Researcher: The target is a putative pre-16S rRNA nuclease from Lewinellaceae, or possibly one domain of it: MRILAIDYGAKKCGIAVSDPLRIIATGLATVPTGQLLAWLERYLKEEQVGDLVIGESRHKDGTPNKIHSEIVGFERKFTKLYPAITLHRQDEFYTSQRAKQAMLDMGLGRKKRQEKARVDKIAATIILQDFMETLR

The starting nanobody, numbered sequentially along its chain, is: QVQLVESGGGLVQAGDSLRLSCAASGRTSVIQIMGWFRQAPGKERERVASIFTDDGITDYADSVKGRFTISRDNAKRTLYLQMNTLKPEDTAVYYCAALVHYSTIYWGQGTQVTVSS

The predicted pose of the binder on its target:
Amino acid sequence: MRILAIDYGAKKCGIAVSDPLRIIATGLATVPTGQLLAWLERYLKEEQVGDLVIGESRHKDGTPNKIHSEIVGFERKFTKLYPAITLHRQDEFYTSQRAKQAMLDMGLGRKKRQEKARVDKIAATIILQDFMETLR
Amino acid sequence: QVQLVESGGGLVQAGDSLRLSCAASGRTSVIQIMGWFRQAPGKERERVASIFTDDGITDYADSVKGRFTISRDNAKRTLYLQMNTLKPEDTAVYYCAALVHYSTIYWGQGTQVTVSS
């Protein structure tokens, strides 16, 4: 069964998915945060998912922690709706910077590196890859 | 884990075309971005073109836009660089590169392209 990973943001969520054998992580989508649950409902009707990994996109330095409480609320709703899917937290700092650095290392221009939807998908993919390494 | 082998380089005249190939082997399914880089004598290596393996979106250096085209053949696991309207300043060793796990870059050995005036 597949693994889904979400880079949970205040406005947008990046989504990545593994293959059914859990070997390869691929960026799947970027969705508005308010539409995440509806998007998951549609996806889970068609695909077998065993695990959902949630990463928090963080602001530092005393910024409001509204996103943390939103994530907790989402986790409670999701667990109630999908009790057979195991939830995990993989909170990682700097995933957006890691995504941008990877693109810079491969020579992509500034406009492409700052394309928000692509950065978010790559960040979700990094979260998923890091989680999959823990299963090694 | 990933091996890259370039071919198709050579000596050509200004205005000519060349097509470079890069054969990828090993765990090629984990490659996320591929690209061509080049290094002229006495200069640092520079990016020429890049392509995302998931959606095929490309990016080019300004110096080659409109003249060079990067592409992939998924069935053959081969990356191409079609180089048209070649100029002496395109003279360089051309390298194939592959990004794995959004962190590690594998490099080919390089192929020489020489453009005479």
């Amino acid at each position: 069964m597949r693994i889904l990973a979400i880079d949970y943001g205040a406005k947008k969520c990046g989504i990545a998915v593994s293959d059914p054998l859990r070997i390869i992580a691929t960026g799947l989508a970027t969705v508005p945060t308010g539409q995440l649950l509806a998007w998951l409902e549609r996806y889970l009707k068609e695909e077998q998912v065993g695990d959902l990994v949630i990463g928090e996109s963080r602001h530092k330095d005393g910024t409001p922690n509204k996103i943390h409480s939103e994530i907790v609320g989402f986790e409670r709703k999701f667990t109630k709706l999908y009790p057979a899917i195991t939830l995990h937290r993989q909170d990682e700092f700097y995933t957006s910077q890691r995504a941008k650095q990877a693109m810079l290392d491969m020579g992509l221009g500034r406009k492409k590196r700052q394309e928000k939807a692509r950065v978010d998908k790559i960040a979700a993919t990094i979260i998923l890859q890091d989680f999959m390494e823990t299963l090694r | 884990q990933v091996q890259l082998v370039e071919s198709g380089g050579g000596l050509v005249q200004a205005g000519d075309s060349l097509r470079l190939s890069c054969a990828a082997s090993g765990r090629t399914s984990v490659i996320q971005i591929m690209g061509w880089f080049r290094q002229a004598p006495g200069k640092e290596r520079e990016r020429v073109a890049s392509i995302f393996t998931d959606d095929g979106i490309t990016d080019y250096a300004d110096s080659v836009k409109g003249r060079f085209t990067i592409s992939r053949d998924n069935a053959k696991r081969t990356l191409y660089l079609q180089m048209n309207t070649l100029k002496p300043e395109d003279t360089a060793v051309y390298y194939c590169a592959a990004l794995v796990h959004y962190s590690t870059i594998y490099w080919g050995q390089g192929t020489q392209v020489t453009v005479s005036s």

Modeller: All structures and binding effects here are computed, and only experiments could confirm them.

Researcher: The first design swaps the binder's Gln32 to Leu in CDR1 and Ser103 to Gly in CDR3. Gln32 grazes target Gln129, and Ser103 has no lasting contact. What happens?

Modeller: The pair is predicted to be strongly deleterious, with no reliable pose, so the start remains the incumbent. Such sparse contacts don't explain the loss, though glycine may loosen the loop.

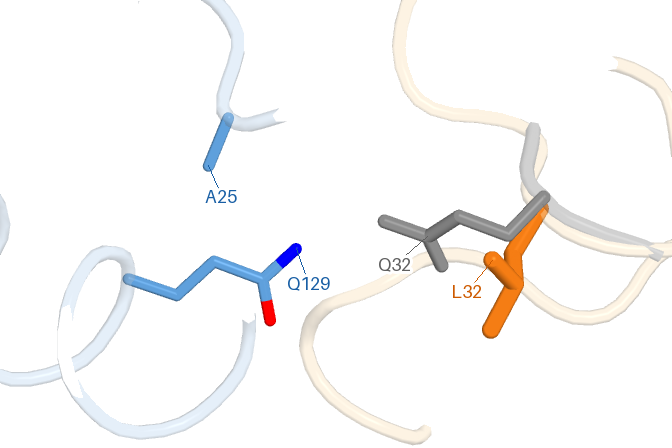
Gln32 to Leu near target Ala25 and Gln129, overlaid on the incumbent's pose, with the old side chain gray, the new one orange and the target blue. Here and below, any dashes link polar atoms that lie close in one sampled model; the text counts only contacts that most of the models share.

Researcher: What about Ile57 to Ser in CDR2 and Leu99 to Ala in CDR3? Ile57 lies against target Lys112 and Arg118, and Leu99 against target Ala102 and Met106.

Modeller: That comes out far behind in the prediction, and its placement is uncertain. Two hydrophobic side chains shrink at once, which may cost too much packing here, but neither can be blamed individually.

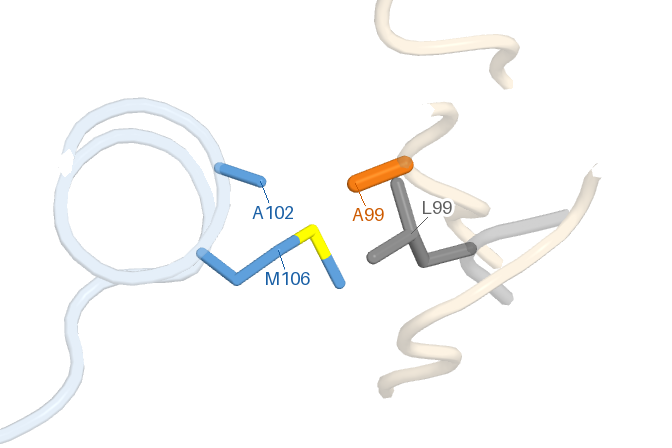
Leu99 to Ala beside target Ala102 and Met106.

Researcher: Take Asp54 to Gln in CDR2 and Ala97 to Asn in CDR3. The old residues only brush target Arg118 and Met106, respectively.

Modeller: This design is inferior by the score. Gln54 meets target Thr26 and hydrogen-bonds to the backbone of target Gly27, while Asn97 rests against target Met106. However, binder Ile33 loses target Leu108, and binder Arg27 approaches the like-charged target Arg136. Those costs may outweigh the gains.

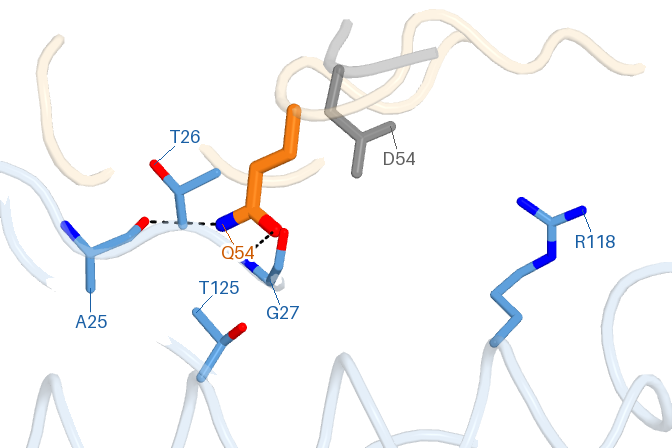
Asp54 to Gln with target Thr26, Gly27 and Arg118.

Researcher: And Ser50 to Thr with Tyr102 to Ser? Ser50, in CDR2, hydrogen-bonds to the backbone of target Met106 and touches target Leu108. Tyr102, in CDR3, covers target Ala102, Ile122, Thr125 and Ile126.

Modeller: It is predicted to be very harmful, and no dependable pose emerges. Serine probably cannot cover that largely hydrophobic helical patch, and threonine's extra methyl may crowd the backbone hydrogen bond.

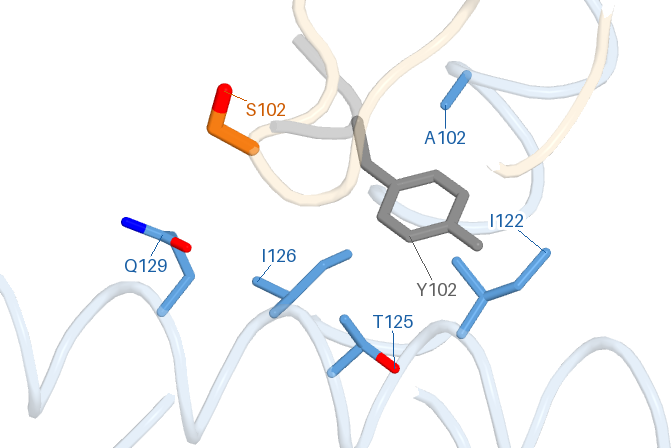
Tyr102 to Ser facing target Ala102, Ile122, Thr125 and Ile126.

Researcher: Next come Ile33 to Phe and Asp59 to Asn. Ile33, in CDR1, nestles against target Met103, Met106 and Leu108. Asp59, in CDR2, touches target Leu108, hydrogen-bonds to the backbone of target Gly109 and forms a salt bridge with target Lys112.

Modeller: The design falls far behind in the prediction, without a trustworthy pose. Phenylalanine may be too bulky for that cluster, and asparagine lacks the charge for a salt bridge.

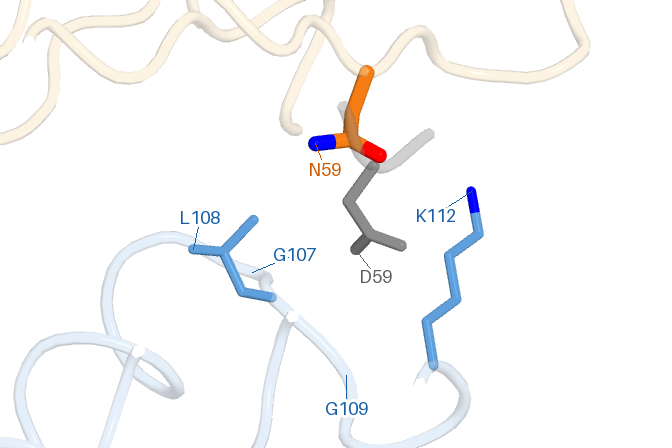
Asp59 to Asn beside target Leu108, Gly109 and Lys112.

Researcher: Suppose we combine Met34 to Leu, Gly35 to Glu, Ile57 to Thr and Asp59 to Glu. The first two, in CDR1, skim target Met106, while the others both contact target Lys112.

Modeller: That is greatly inferior by the score, and the binder cannot be placed reliably. Glu35 may force a charge into a tight space near the methionine. Glu59 keeps its charge, but its extra length could upset the local fit.

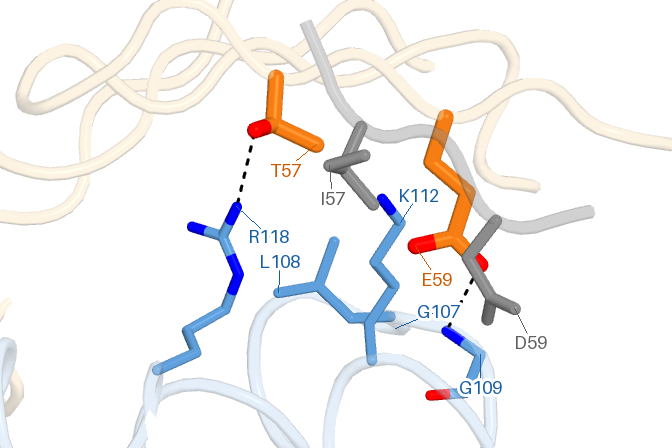
Asp59 to Glu and Ile57 to Thr near target Gly109, Lys112 and Arg118.

Researcher: How about Asp59 to Ser, Ala97 to Lys, Leu99 to Ile and Ile105 to Val? Asp59 pairs with target Lys112. The other three, all in CDR3, border target Met106, with Ile105 also touching target Asp105.

Modeller: The set is predicted to be deleterious, and its pose is unresolved. It removes an acid while reshaping the surroundings of target Met106, and either could matter.

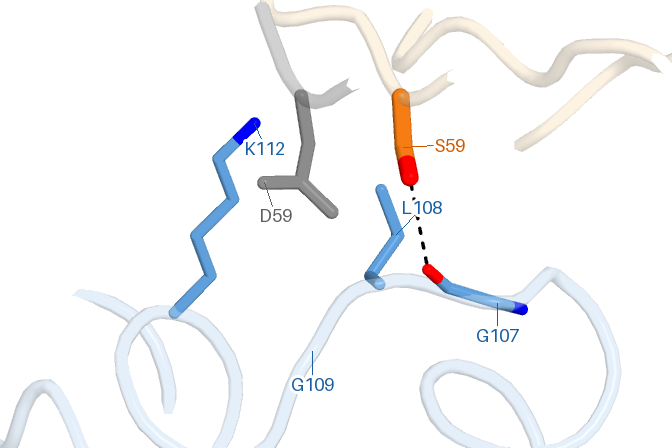
Asp59 to Ser near target Leu108, Gly109 and Lys112.

Researcher: What of Asp54 to Ala with Tyr102 to Thr? Asp54 hardly reaches target Arg118, whereas Tyr102 spans the patch around target Ile122 and Ile126.

Modeller: It ends up far behind in the prediction, with no convincing pose. Losing the ring is the likelier cause, since both designs with a small polar residue there fare badly, though neither isolates that swap.

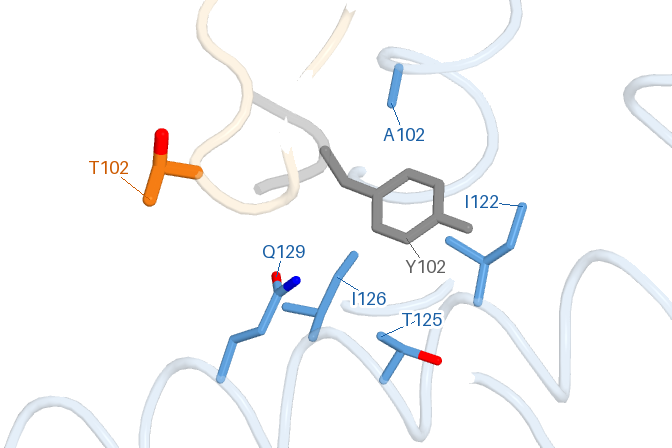
Tyr102 to Thr, overlaid on the incumbent's pose, by target Ala102, Ile122 and Ile126.

Researcher: Now Ile57 to Ser and Leu99 to Ala return, joined by Ser29 to Phe and Gln32 to Asn. The first two give up their earlier packing, while Ser29 and Gln32, in CDR1, graze target Ile24 and Gln129, respectively.

Modeller: This is predicted to be highly deleterious, again without a settled pose. The CDR1 swaps fail to rescue that pair, and their own effects cannot be separated.

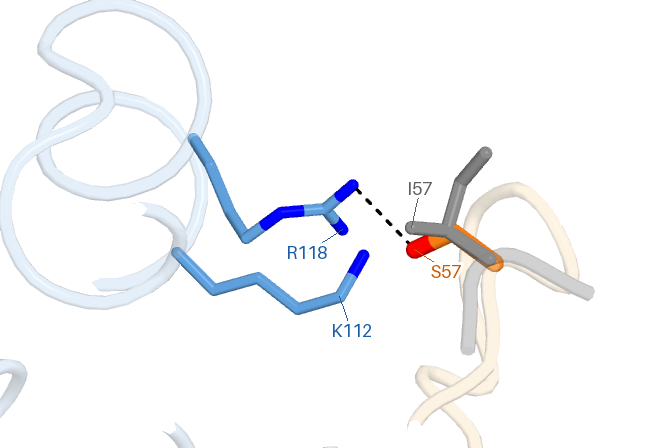
Ile57 to Ser beside target Lys112 and Arg118.

Researcher: Consider Ser29 to Leu, Thr58 to Val, Leu99 to Lys and Tyr102 to Phe. Ser29 skims target Ile24, and Thr58, in CDR2, hydrogen-bonds through its backbone to target Lys112. Leu99 and Tyr102 share target Ala102.

Modeller: By the score it is much inferior, and no clear pose results. Lysine's charge on the nonpolar surface of target Ala102 and Met106 is a plausible culprit. Valine and phenylalanine are subtler changes, each losing a hydroxyl.

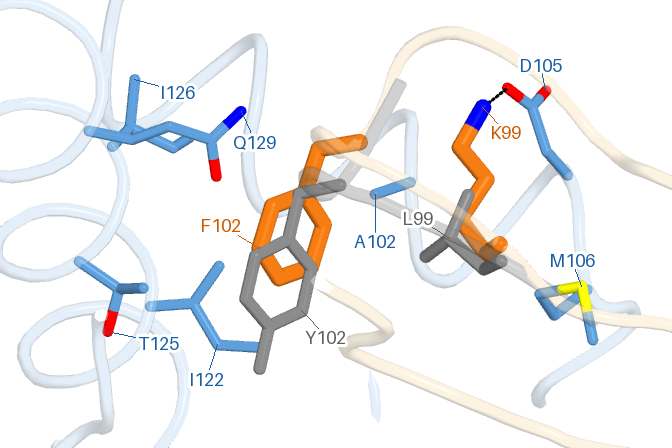
Tyr102 to Phe and Leu99 to Lys among target Ala102, Met106, Ile122 and Ile126.

Researcher: What about Arg27 to Asp and Val30 to Arg in CDR1, plus Asp54 to Glu and Asp55 to Thr in CDR2? The first two have no persistent contacts. Asp54 brushes target Arg118, and Asp55 makes a salt bridge with it.

Modeller: The combination is predicted to be very harmful, leaving the pose undetermined. Threonine cannot keep that salt bridge, although the rearranged CDR1 charges may also contribute.

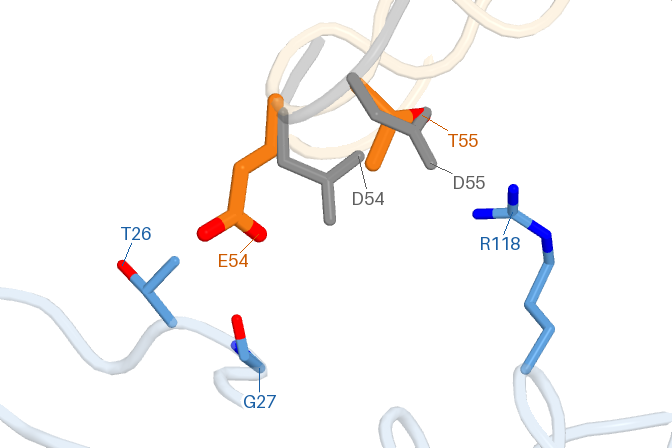
Asp54 to Glu and Asp55 to Thr, overlaid on the incumbent's pose, near target Thr26, Gly27 and Arg118.

Researcher: Take Gln32 to Asp, Phe52 to Tyr, Ile57 to Arg and Leu99 to Met. Phe52, in CDR2, sits against target Met103, Leu108 and Arg118. Gln32 grazes target Gln129, Ile57 flanks target Lys112 and Arg118, and Leu99 meets target Met106.

Modeller: It comes out far behind in the prediction, with no credible placement. Arg57 would face two positive residues, and Tyr52 might push a hydroxyl into hydrophobic packing.

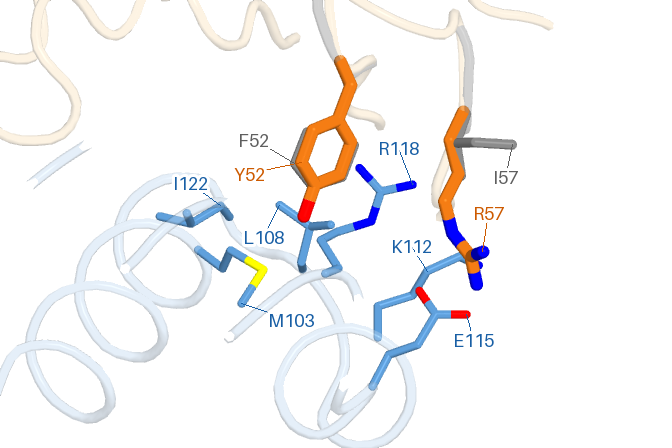
Phe52 to Tyr and Ile57 to Arg, overlaid on the incumbent's pose, near target Met103, Leu108, Lys112 and Arg118.

Researcher: And Gln32 to Asp with Ile57 to Ser? The old residues offer a faint contact with target Gln129 and packing against target Lys112 and Arg118.

Modeller: This pair is predicted to be beneficial and becomes the incumbent. Asp32 hydrogen-bonds to target Gln129, and Ser57 to both basic residues. Binder Ser29 settles against target Ile24, and binder Arg27 gains a salt bridge with target Glu133 while nearing target Arg136. Binder Thr58's hydrogen bond and Asp59's salt bridge to target Lys112 disappear. The new polar partners probably outweigh those losses, but both swaps also occur in poor designs, so context matters.

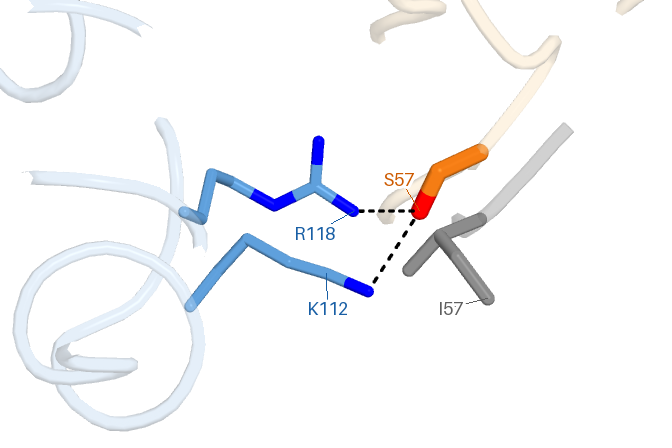
Ile57 to Ser with target Lys112 and Arg118.

Researcher: From there, what about Ser29 to Gly and Phe52 to Leu? Ser29 touches target Ile24, and Phe52 now contacts target Met103, Leu108, Lys112 and Arg118.

Modeller: That is far inferior by the score and yields no reliable pose. Leucine probably cannot reproduce the ring's broad packing, and glycine leaves no side chain for target Ile24.

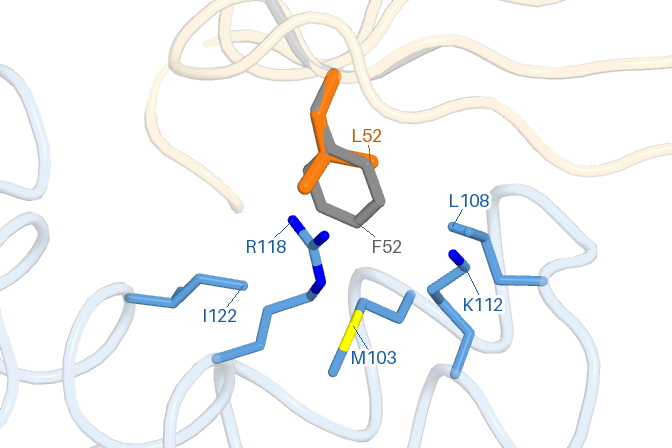
Phe52 to Leu, overlaid on the incumbent's pose, among target Met103, Leu108, Lys112 and Arg118.

Researcher: Next are Asp32 to Glu, Ile33 to Leu, Leu99 to Phe and Tyr102 to Phe. Asp32 bonds to target Gln129, Ile33 and Leu99 flank target Met106, and Tyr102 covers the patch around target Ile122.

Modeller: Together they are predicted to be strongly deleterious, and the pose is uncertain. Each keeps its general chemistry, so altered shape may be responsible, especially around target Met106.

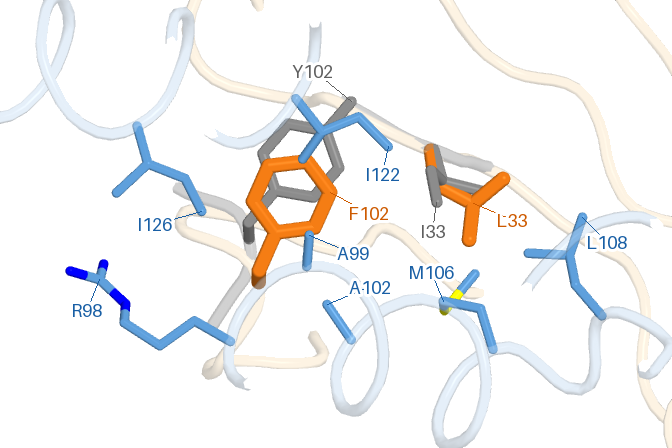
Tyr102 to Phe and Ile33 to Leu, overlaid on the incumbent's pose, near target Ala102, Met106, Leu108 and Ile122.

Researcher: Consider Asp54 to Gln, Ala97 to Asn, Leu99 to Ala and Ser103 to Arg. Asp54 now skims target Thr26 and Gly27. Ala97 and Leu99 lie against target Met106, with Leu99 also reaching target Ala102, and Ser103 has no lasting partner.

Modeller: This comes out ahead in the prediction and is the new incumbent. Gln54 touches target Thr26 and hydrogen-bonds to the backbone of target Gly27. Asn97 and Ala99 both meet target Met106, and Arg103 lies against target Arg98 despite their like charges. Binder Ile33 regains target Met103 and Thr58 its bond to target Lys112, while Tyr102 loses target Thr125. Three of these swaps appear in earlier designs that fall behind, so the combination seems to matter. Perhaps the smaller Ala99 makes room for Asn97.

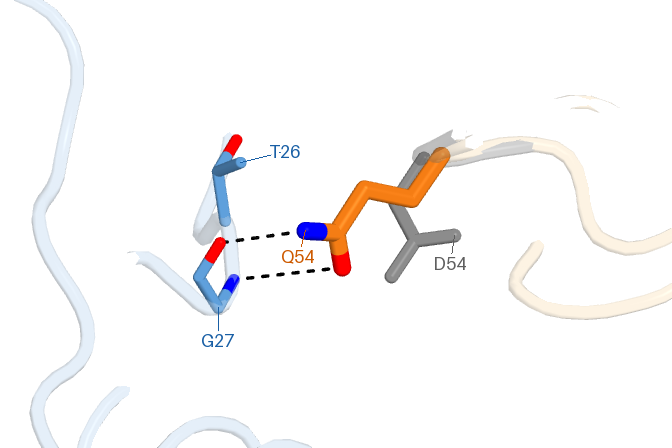
Asp54 to Gln beside target Thr26 and Gly27.

Researcher: What about Ser57 to Arg and Ala99 to Pro? Ser57 hydrogen-bonds to target Arg118, and Ala99 touches target Met106.

Modeller: The pair is predicted to be very harmful, with no dependable placement. Arginine again faces positive neighbours, and proline may distort the CDR3 backbone.

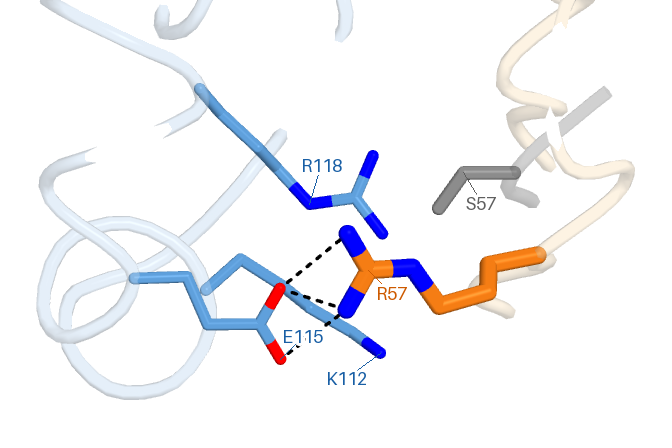
Ser57 to Arg near target Lys112, Glu115 and Arg118.

Researcher: And Asp32 to Lys with Ile33 to Asn? Asp32 bonds to target Gln129, and Ile33 fits against target Met103, Met106 and Leu108.

Modeller: It is much inferior by the score, and no firm pose emerges. Asparagine likely suits that hydrophobic cluster poorly, and lysine cannot accept a hydrogen bond as aspartate can.

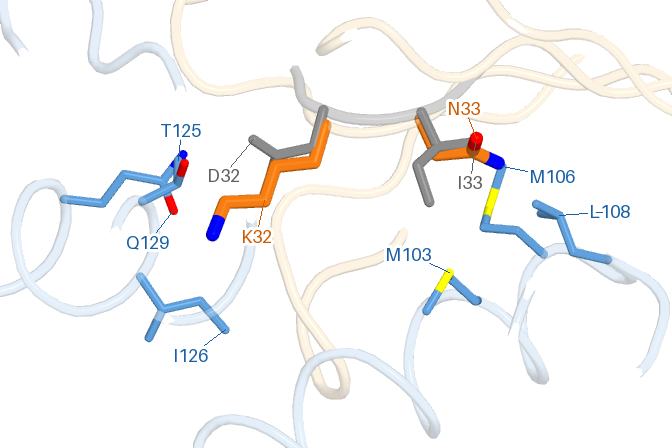
Ile33 to Asn and Asp32 to Lys, overlaid on the incumbent's pose, near target Met103, Met106, Leu108 and Gln129.

Researcher: Which design is best overall?

Modeller: The incumbent, carrying Gln32 to Asp, Asp54 to Gln, Ile57 to Ser, Ala97 to Asn, Leu99 to Ala and Ser103 to Arg. It comes out far ahead of the start in the prediction, with a moderately confident interface. Its sequence is: QVQLVESGGGLVQAGDSLRLSCAASGRTSVIDIMGWFRQAPGKERERVASIFTQDGSTDYADSVKGRFTISRDNAKRTLYLQMNTLKPEDTAVYYCNAAVHYRTIYWGQGTQVTVSS

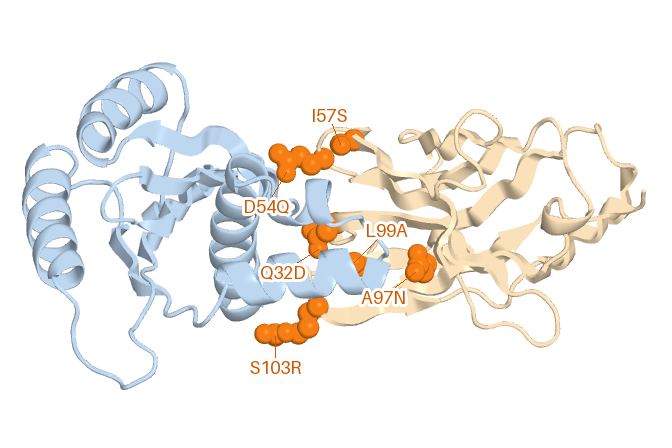
The final complex, with the target pale blue, the binder pale orange and side chains that differ from the start as orange spheres.

Researcher: What does this target want from a binder?

Modeller: The predictions favor close packing around target Met103, Met106 and Leu108, chiefly from binder Ile33 and Phe52, supported by Phe37, Asn97, Ala99 and Ile105. They also favor binder Tyr102 over target Ala102, Ile122 and Ile126.

Around that core, they favor acidic or small polar binder residues near target Lys112 and Arg118, namely Asp55, Ser57 and Asp59. Binder Arg47, Ser50, Gln54 and Asp59 supply hydrogen bonds to the target's backbone, while Asp32 and Arg27 pair with target Gln129 and Glu133.

They argue against positive charge at binder position 57, small polar residues at 102, and replacing Ile33 or Phe52. Since every design changes several residues, these preferences are inferences from combinations.